Target, an acyl-CoA thioesterase from a Syntrophomonadaceae bacterium: MINKIFTPRMSEVMGGRHIRNDVLAIWSVEGFIEVQKMFNSDVWNSDLIMANLNLDYIREIVWGQNVEVTTEVKNIGNSSFVLVQRYYQDSHLCAQALVTLLHYNYSTHKPEPISQEIRLKLEEHLIKE

Starting design, a 69-residue minibinder: HRLSARSSQTPDGSPRVTITDVDLVDLAFVLDEFGEAMEESRGLSPEARLRYLQAALDRARAEVERRRQ

Predicted structure:
């Protein structure tokens, strides 16, 4: 399980104390940087695209307390895999994302298989449910 | 491929959004629009809120597609 801690900034607030929803997108990508590094040590040259995001808004995230984002692997296909990300504040689940990432060659415009080496690294983070 | 954005609910009635074929910038934009719609729709019945949220997603998706062209 990959774990990241974010401290909300006042510039990330909207409408009072609520953190803007676009911030959740930023924290999602920062929360899975270690996964990107499995595919390329230079995360700016990502071999991954986000093919699908499913996001549940369970509880508002507010300024004043840290946010923990956990990342686990739900399943691994031939060229794609699904991450589960959970956003916690004050020990409450606030949001949950299912992120489908595709291993992709931008030059050929085709998916590429996940190598066995990378598959073993992803498997270290498989969700235990 | 064409971006899809859909609003639905969790079993306990919390808002849920599903987005396909998106980069970080477009994702951030769509989620920002969804969040504003969630604020604007707080007093609505669950059915009316779902329609309100979906309409906001439809407008956000159309804007993303316009920018991509």
């Amino acid at each position: 399980m990959i774990n990241k801690i974010f401290t909300p900034r006042m510039s990330e607030v909207m409408g009072g104390r609520h953190i803007r929803n676009d911030v959740l997108a930023i924290w999602s990508v920062e929360g899975f940087i270690e996964v990107q590094k499995m595919f390329n040590s230079d995360v700016w040259n990502s071999d991954l695209i986000m093919a699908n995001l499913n996001l549940d808004y369970i509880r508002e995230i507010v300024w004043g307390q840290n946010v923990e984002v956990t990342t686990e692997v739900k399943n691994i296909g031939n060229s794609s895999f699904v991450l589960v990300q959970r956003y916690y504040q004050d020990s409450h689940l606030c949001a949950q994302a299912l992120v489908t990432l595709l291993h992709y060659n931008y030059s050929t415009h085709k998916p590429e298989p996940i190598s066995q080496e990378i598959r073993l690294k992803l498997e270290e983070h498989l969700i235990k449910e | 491929h064409r971006l899809s954005a859909r609003s639905s609910q969790t079993p306990d009635g919390s808002p849920r959004v599903t987005i396909t074929d998106v980069d970080l910038v477009d994702l951030a934009f769509v989620l920002d629009e969804f969040g504003e719609a969630m604020e604007e729709s707080r007093g609505l019945s669950p059915e009316a809120r779902l329609r309100y949220l979906q309409a906001a997603l439809d407008r956000a998706r159309a804007e993303v597609e316009r920018r991509r062209q």

The site spans a target strand (I49 to Y57), a helical face (N21 to Q36) and nearby loop residues, including H18 and E60. The binder pairs its second strand with the target strand and lays its first helix alongside. All structures here are modelled, and every verdict on binding is a prediction drawn from the modelled interface, not a measurement. Each mutant is compared with the parent, the best design up to that point.

## Mutant 1

The binder's helical G35 only grazes target N21. What does G35K do?

Prediction: The mutant ranks far worse, and no reliable complex emerges. Glycine has no side chain, so a long lysine probably crowds this spot.

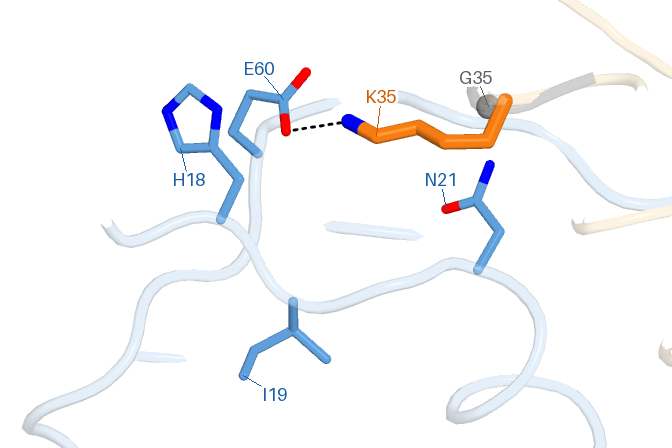
G35K near target H18, I19, N21 and E60, with the old side chain gray, the new one orange and target residues blue. Here and below, any dashes link polar atoms that lie close in one sampled model; a bond that most other predictions lack is treated as absent in the text.

## Mutant 2

On the binder strand, R16 rests against target N54 and D56 and forms a salt bridge with D56. How does R16V fare?

Prediction: Predicted binding is far weaker, and the binder's placement becomes uncertain. Valine suits strands, but it lacks the reach and charge that the salt bridge requires, which may explain the loss.

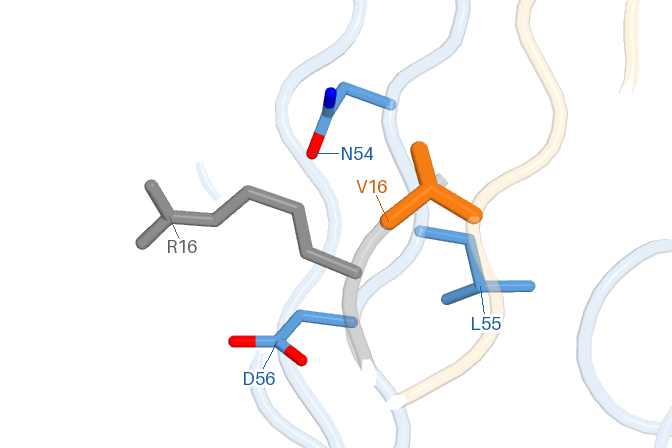
R16V beside target N54, L55 and D56.

## Mutant 3

Binder V17 and I19 make backbone hydrogen bonds with target L55 and L53, while helical D32 lies against the like-charged target D22. What follows from V17Q, I19W and D32Y together?

Prediction: The predicted effect is strongly negative, with no trustworthy model of the complex. Polar glutamine or the bulky rings could disturb packing, but no single mutation can be blamed.

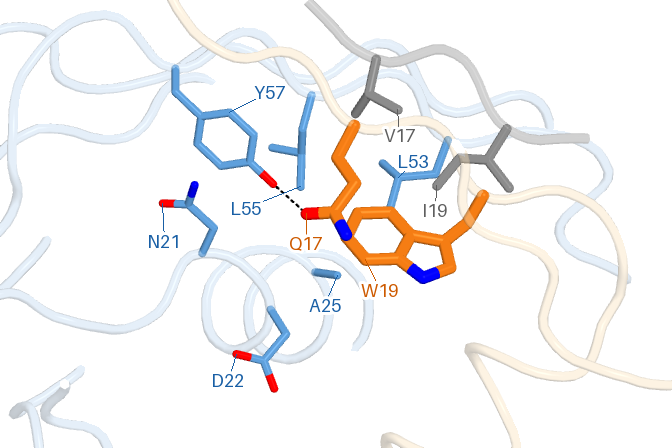
I19W and V17Q with target N21, D22, A25, L53, L55 and Y57.

## Mutant 4

A5, in the binder's first strand, has no consistent contact with the target. Does A5L matter?

Prediction: Predicted affinity increases, and this mutant becomes the parent. L5 also stays clear of the target, but binder I19 now packs against target L53. The benefit is presumably indirect, perhaps a steadier binder sheet.

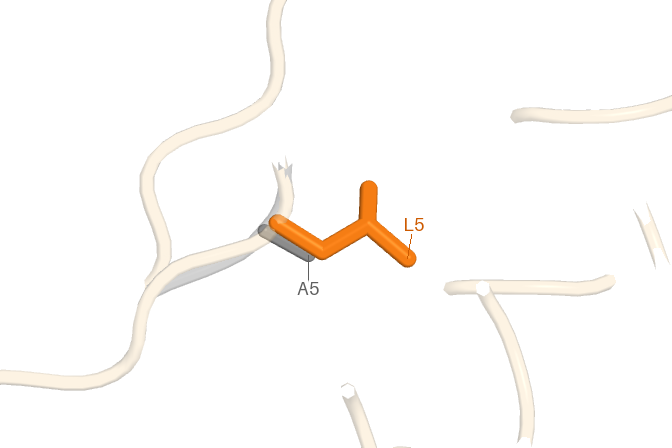
A5L, with no target residue close enough to draw.

## Mutant 5

Binder V22 rests on target M50. In the helix, A28 brushes target D22 and A25, and E39 sits near the like-charged target E60. How do V22A, A28L and E39D fare together?

Prediction: The combination ranks far worse and yields no dependable binding position. It trims one hydrophobic side chain, enlarges another and shortens an acid, and these effects cannot be separated here.

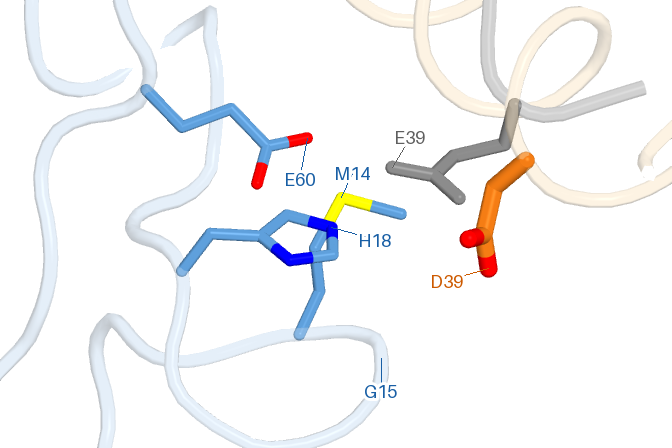
E39D with target M14, G15, H18 and E60, the mutant overlaid on the parent's pose.

## Mutant 6

What does V22A do alone, at the strand position that touches target M50?

Prediction: Predicted affinity decreases sharply, again without a credible complex. Valine's branched side chain probably anchors this end of the strand on M50. This mutation could by itself account for the previous result.

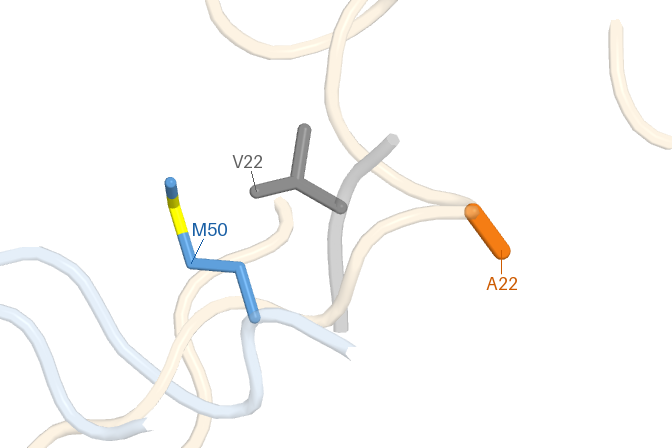
V22A beside target M50, the mutant overlaid on the parent's pose.

## Mutant 7

Binder R16 forms its salt bridge with target D56, L31 packs against target N21, A25 and L55, and E39 lies near target E60. What is the effect of R16K, L31A and E39K?

Prediction: Predicted binding is much weaker, and the model finds no convincing arrangement. Lysine preserves the charge at 16 and might complement E60 from 39, so lost leucine packing is a plausible cause, though it is not tested alone.

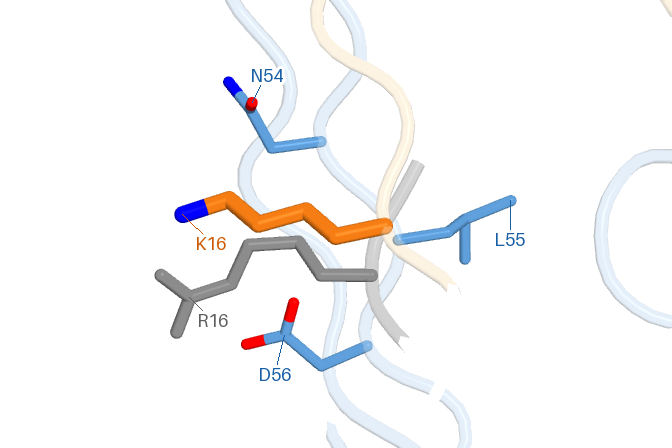
R16K beside target N54, L55 and D56.

## Mutant 8

Binder P15 lies against target Y57 and shares a backbone hydrogen bond with it. How does P15F compare?

Prediction: It ranks worse. The hydrogen bond survives, but F15 does not pack on Y57. Binder T18 gains contact with target N54, while M38 loses target Y57 and T10 loses target D56. Compact, rigid proline seems to fit this end of the strand better.

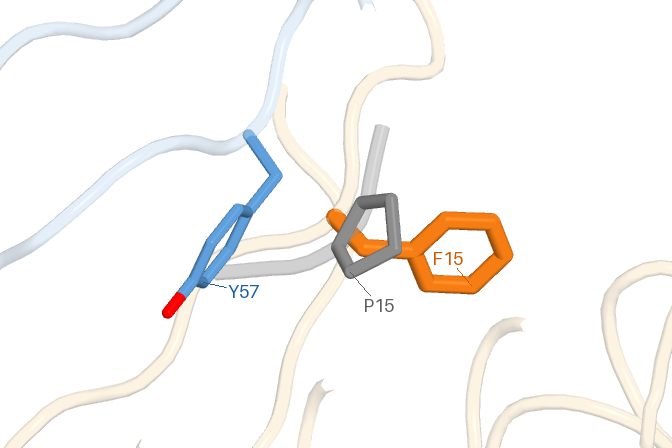
P15F beside target Y57.

## Mutant 9

Binder D21 makes a backbone hydrogen bond with target A51, A28 skims target D22 and A25, and D32 lies against target D22. What do D21N, A28L and D32S do together?

Prediction: The predicted effect is positive, and all three pass into the new parent. Binder N21 keeps the backbone bond, L28 packs against target D22 and I26, and S32 touches D22 without a negative charge. Fuller packing and less repulsion may both help, but the credit belongs to the set.

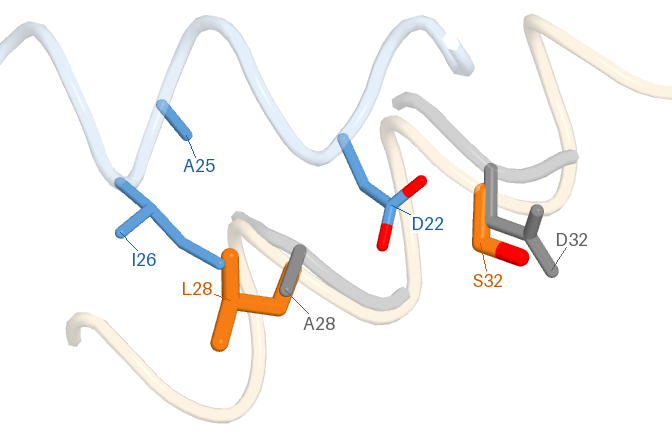
A28L and D32S with target D22, A25 and I26.

## Mutant 10

Binder V17 pairs with the backbone of target L55, T18 hydrogen-bonds to target N54, and helical L27 packs against target A25, M50 and L53. How do V17N, T18I and L27Y fare?

Prediction: Predicted affinity drops steeply, and the complex cannot be modelled with confidence. Isoleucine lacks threonine's hydroxyl, asparagine is a poor strand former, and tyrosine may overfill a hydrophobic patch. Any of these could contribute.

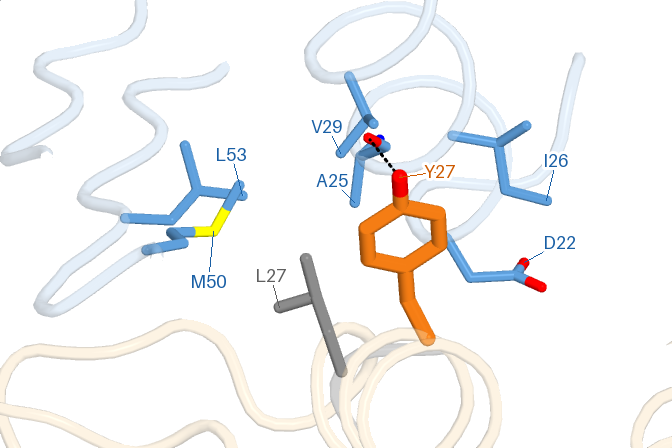
L27Y among target D22, A25, I26, V29, M50 and L53.

## Mutant 11

R42, in a binder loop, forms a salt bridge with target E60. What does R42K do?

Prediction: Predicted binding is essentially unchanged, and the parent stays. K42 keeps the salt bridge, suggesting that either positive side chain serves here.

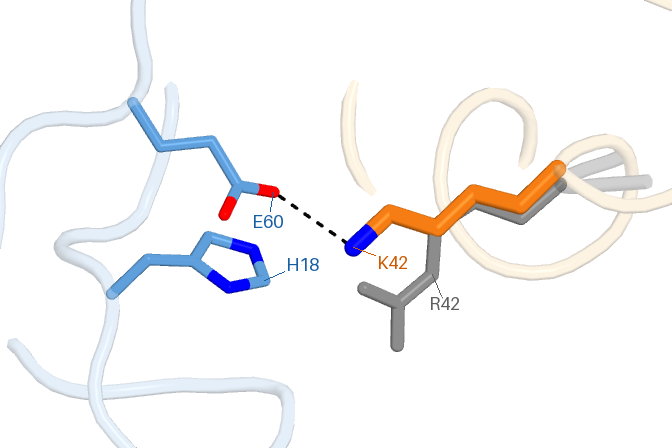
R42K with target H18 and E60.

## Mutant 12

Binder S32 touches target D22. What happens when S32D restores the starting residue?

Prediction: Predicted affinity decreases. D32 still touches D22, again placing two negative charges together. Binder T18 also loses its hydrogen bond to target N54, although V17 gains contact with target Y57. Repulsion is the likely cause, which suggests that D32S contributes to the gain in mutant 9.

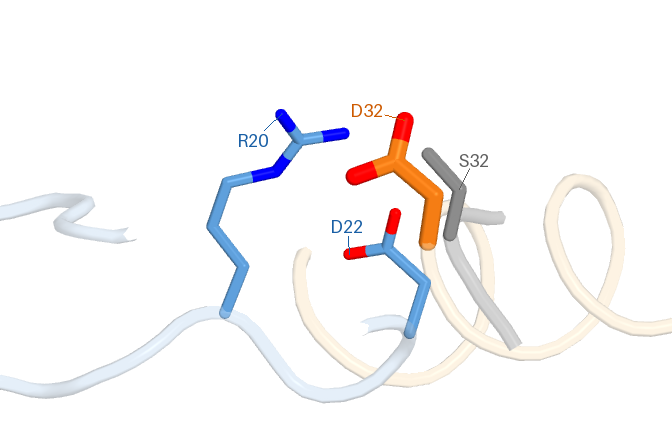
S32D with target R20 and D22.

## Mutant 13

The binder's helical E36 makes only glancing contact with target M14. How does E36R fare?

Prediction: Predicted binding is far stronger, and E36R is carried forward. R36 packs against target D22. Binder N21 and V22 gain backbone hydrogen bonds with target M50, and P15 settles against target Y57, while R16 and T20 give up some packing. Replacing an acid with a base near D22 probably helps the binder seat differently, though no salt bridge to D22 is evident.

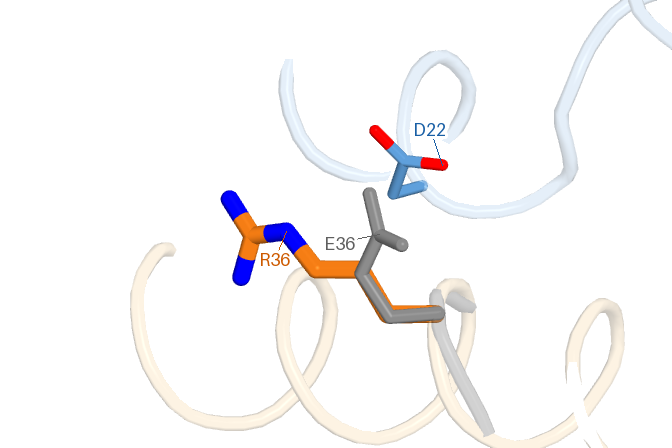
E36R beside target D22, with the previous binder overlaid on the new pose.

## Mutant 14

Binder T20 lightly touches target M50, A51 and N52, and V22 both packs and pairs with M50. In this parent, E39 lies against target M14, H18 and R20 and hydrogen-bonds to target H18 and N21. What do T20E, V22A and E39D do?

Prediction: The mutant ranks far worse. E20 gains a hydrogen bond to target N52, but A22 hardly reaches M50. D39 keeps the bond to H18, loses those to target N21 and sits near the acidic E60. The two shortened side chains probably cost more than E20 adds.

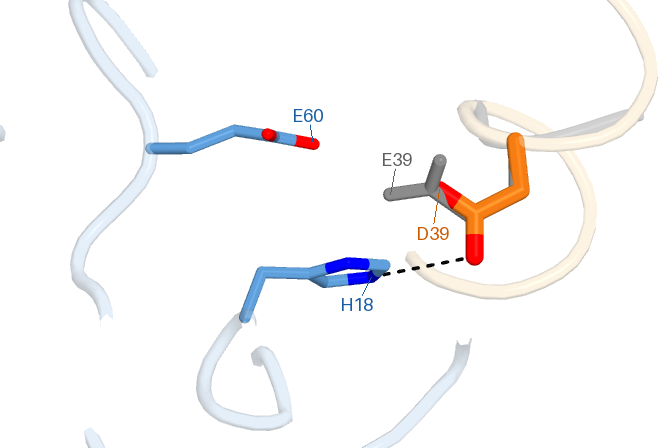
E39D with target H18 and E60, the parent overlaid on the new pose.

## Mutant 15

Binder V22 now holds target M50 through both backbone and side chain. What does V22A alone do in this parent?

Prediction: The predicted effect is negative. A22 only grazes M50, binder positions 21 and 22 lose their backbone bonds to it, and binder I19 loses its packing on target L53. Valine's bulk apparently supports the strand pairing. The drop is smaller than in mutant 14, so T20E, E39D or both likely add harm there.

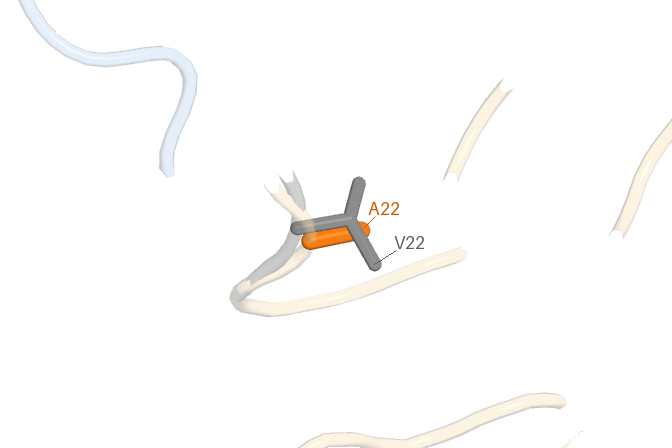
V22A, with the parent overlaid on the new pose and no target residue close enough to draw.

## Mutant 16

Binder V22 holds target M50, S32 lightly touches target D22 and A25, and E39 hydrogen-bonds to target H18 and N21. How do V22T, S32A and E39Q compare with the parent?

Prediction: Predicted binding is much weaker. A32 packs against target D22, but T22 scarcely meets M50, and Q39 merely brushes target M14 and H18. Both replacements are close in shape to the originals, so valine's hydrophobicity and glutamate's charge may matter, though neither change is isolated.

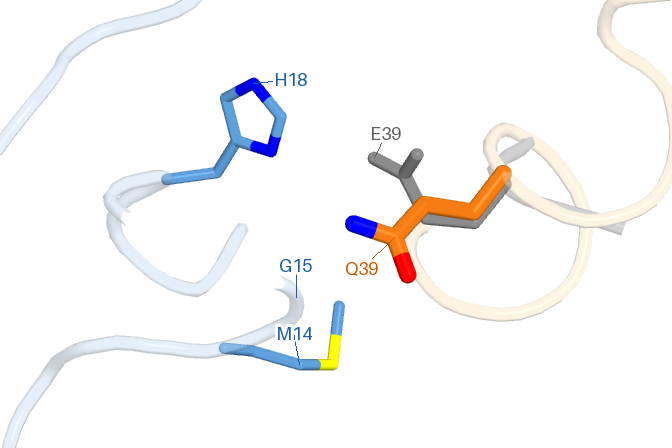
E39Q with target M14, G15 and H18, the parent overlaid on the new pose.

## What this target wants

The best design is mutant 13, carrying A5L, D21N, A28L, D32S and E36R. It ranks far better than the start, and its predicted interface is confident.

Final sequence: HRLSLRSSQTPDGSPRVTITNVDLVDLLFVLSEFGRAMEESRGLSPEARLRYLQAALDRARAEVERRRQ

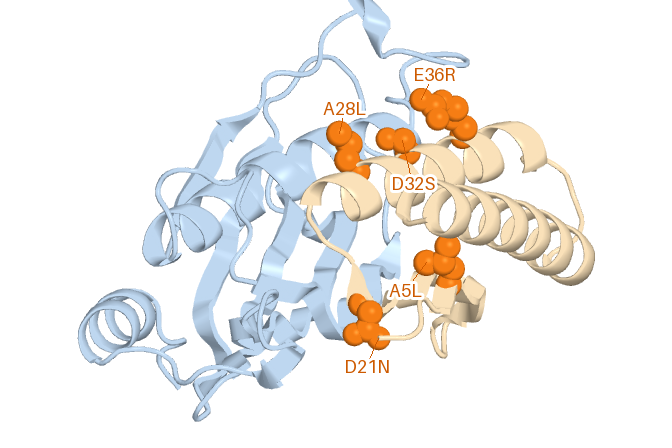
The whole final complex, with the target pale blue, the binder pale orange and side chains that differ from the start as orange spheres.

The predictions favor a binder strand, positions 15 to 22, paired with the target backbone between M50 and Y57. They prefer proline at 15 against target Y57, arginine at 16 for target D56 and valine at 22 on target M50. Leucine at 5 helps without touching the target.

Along the helix, the best model sets binder L27, L28 and L31 against a hydrophobic surface that includes target A25, I26, V29, F32, L53 and L55. Near target D22, the predictions favor neutral serine at 32 and arginine at 36. Binder E39 hydrogen-bonds to target H18 and N21, though its replacements are tested only in combinations. Either arginine or lysine at 42 pairs with target E60.

The predictions argue against acids at binder positions 32 and 36, lysine in place of G35, phenylalanine at 15, valine at 16 and alanine at 22.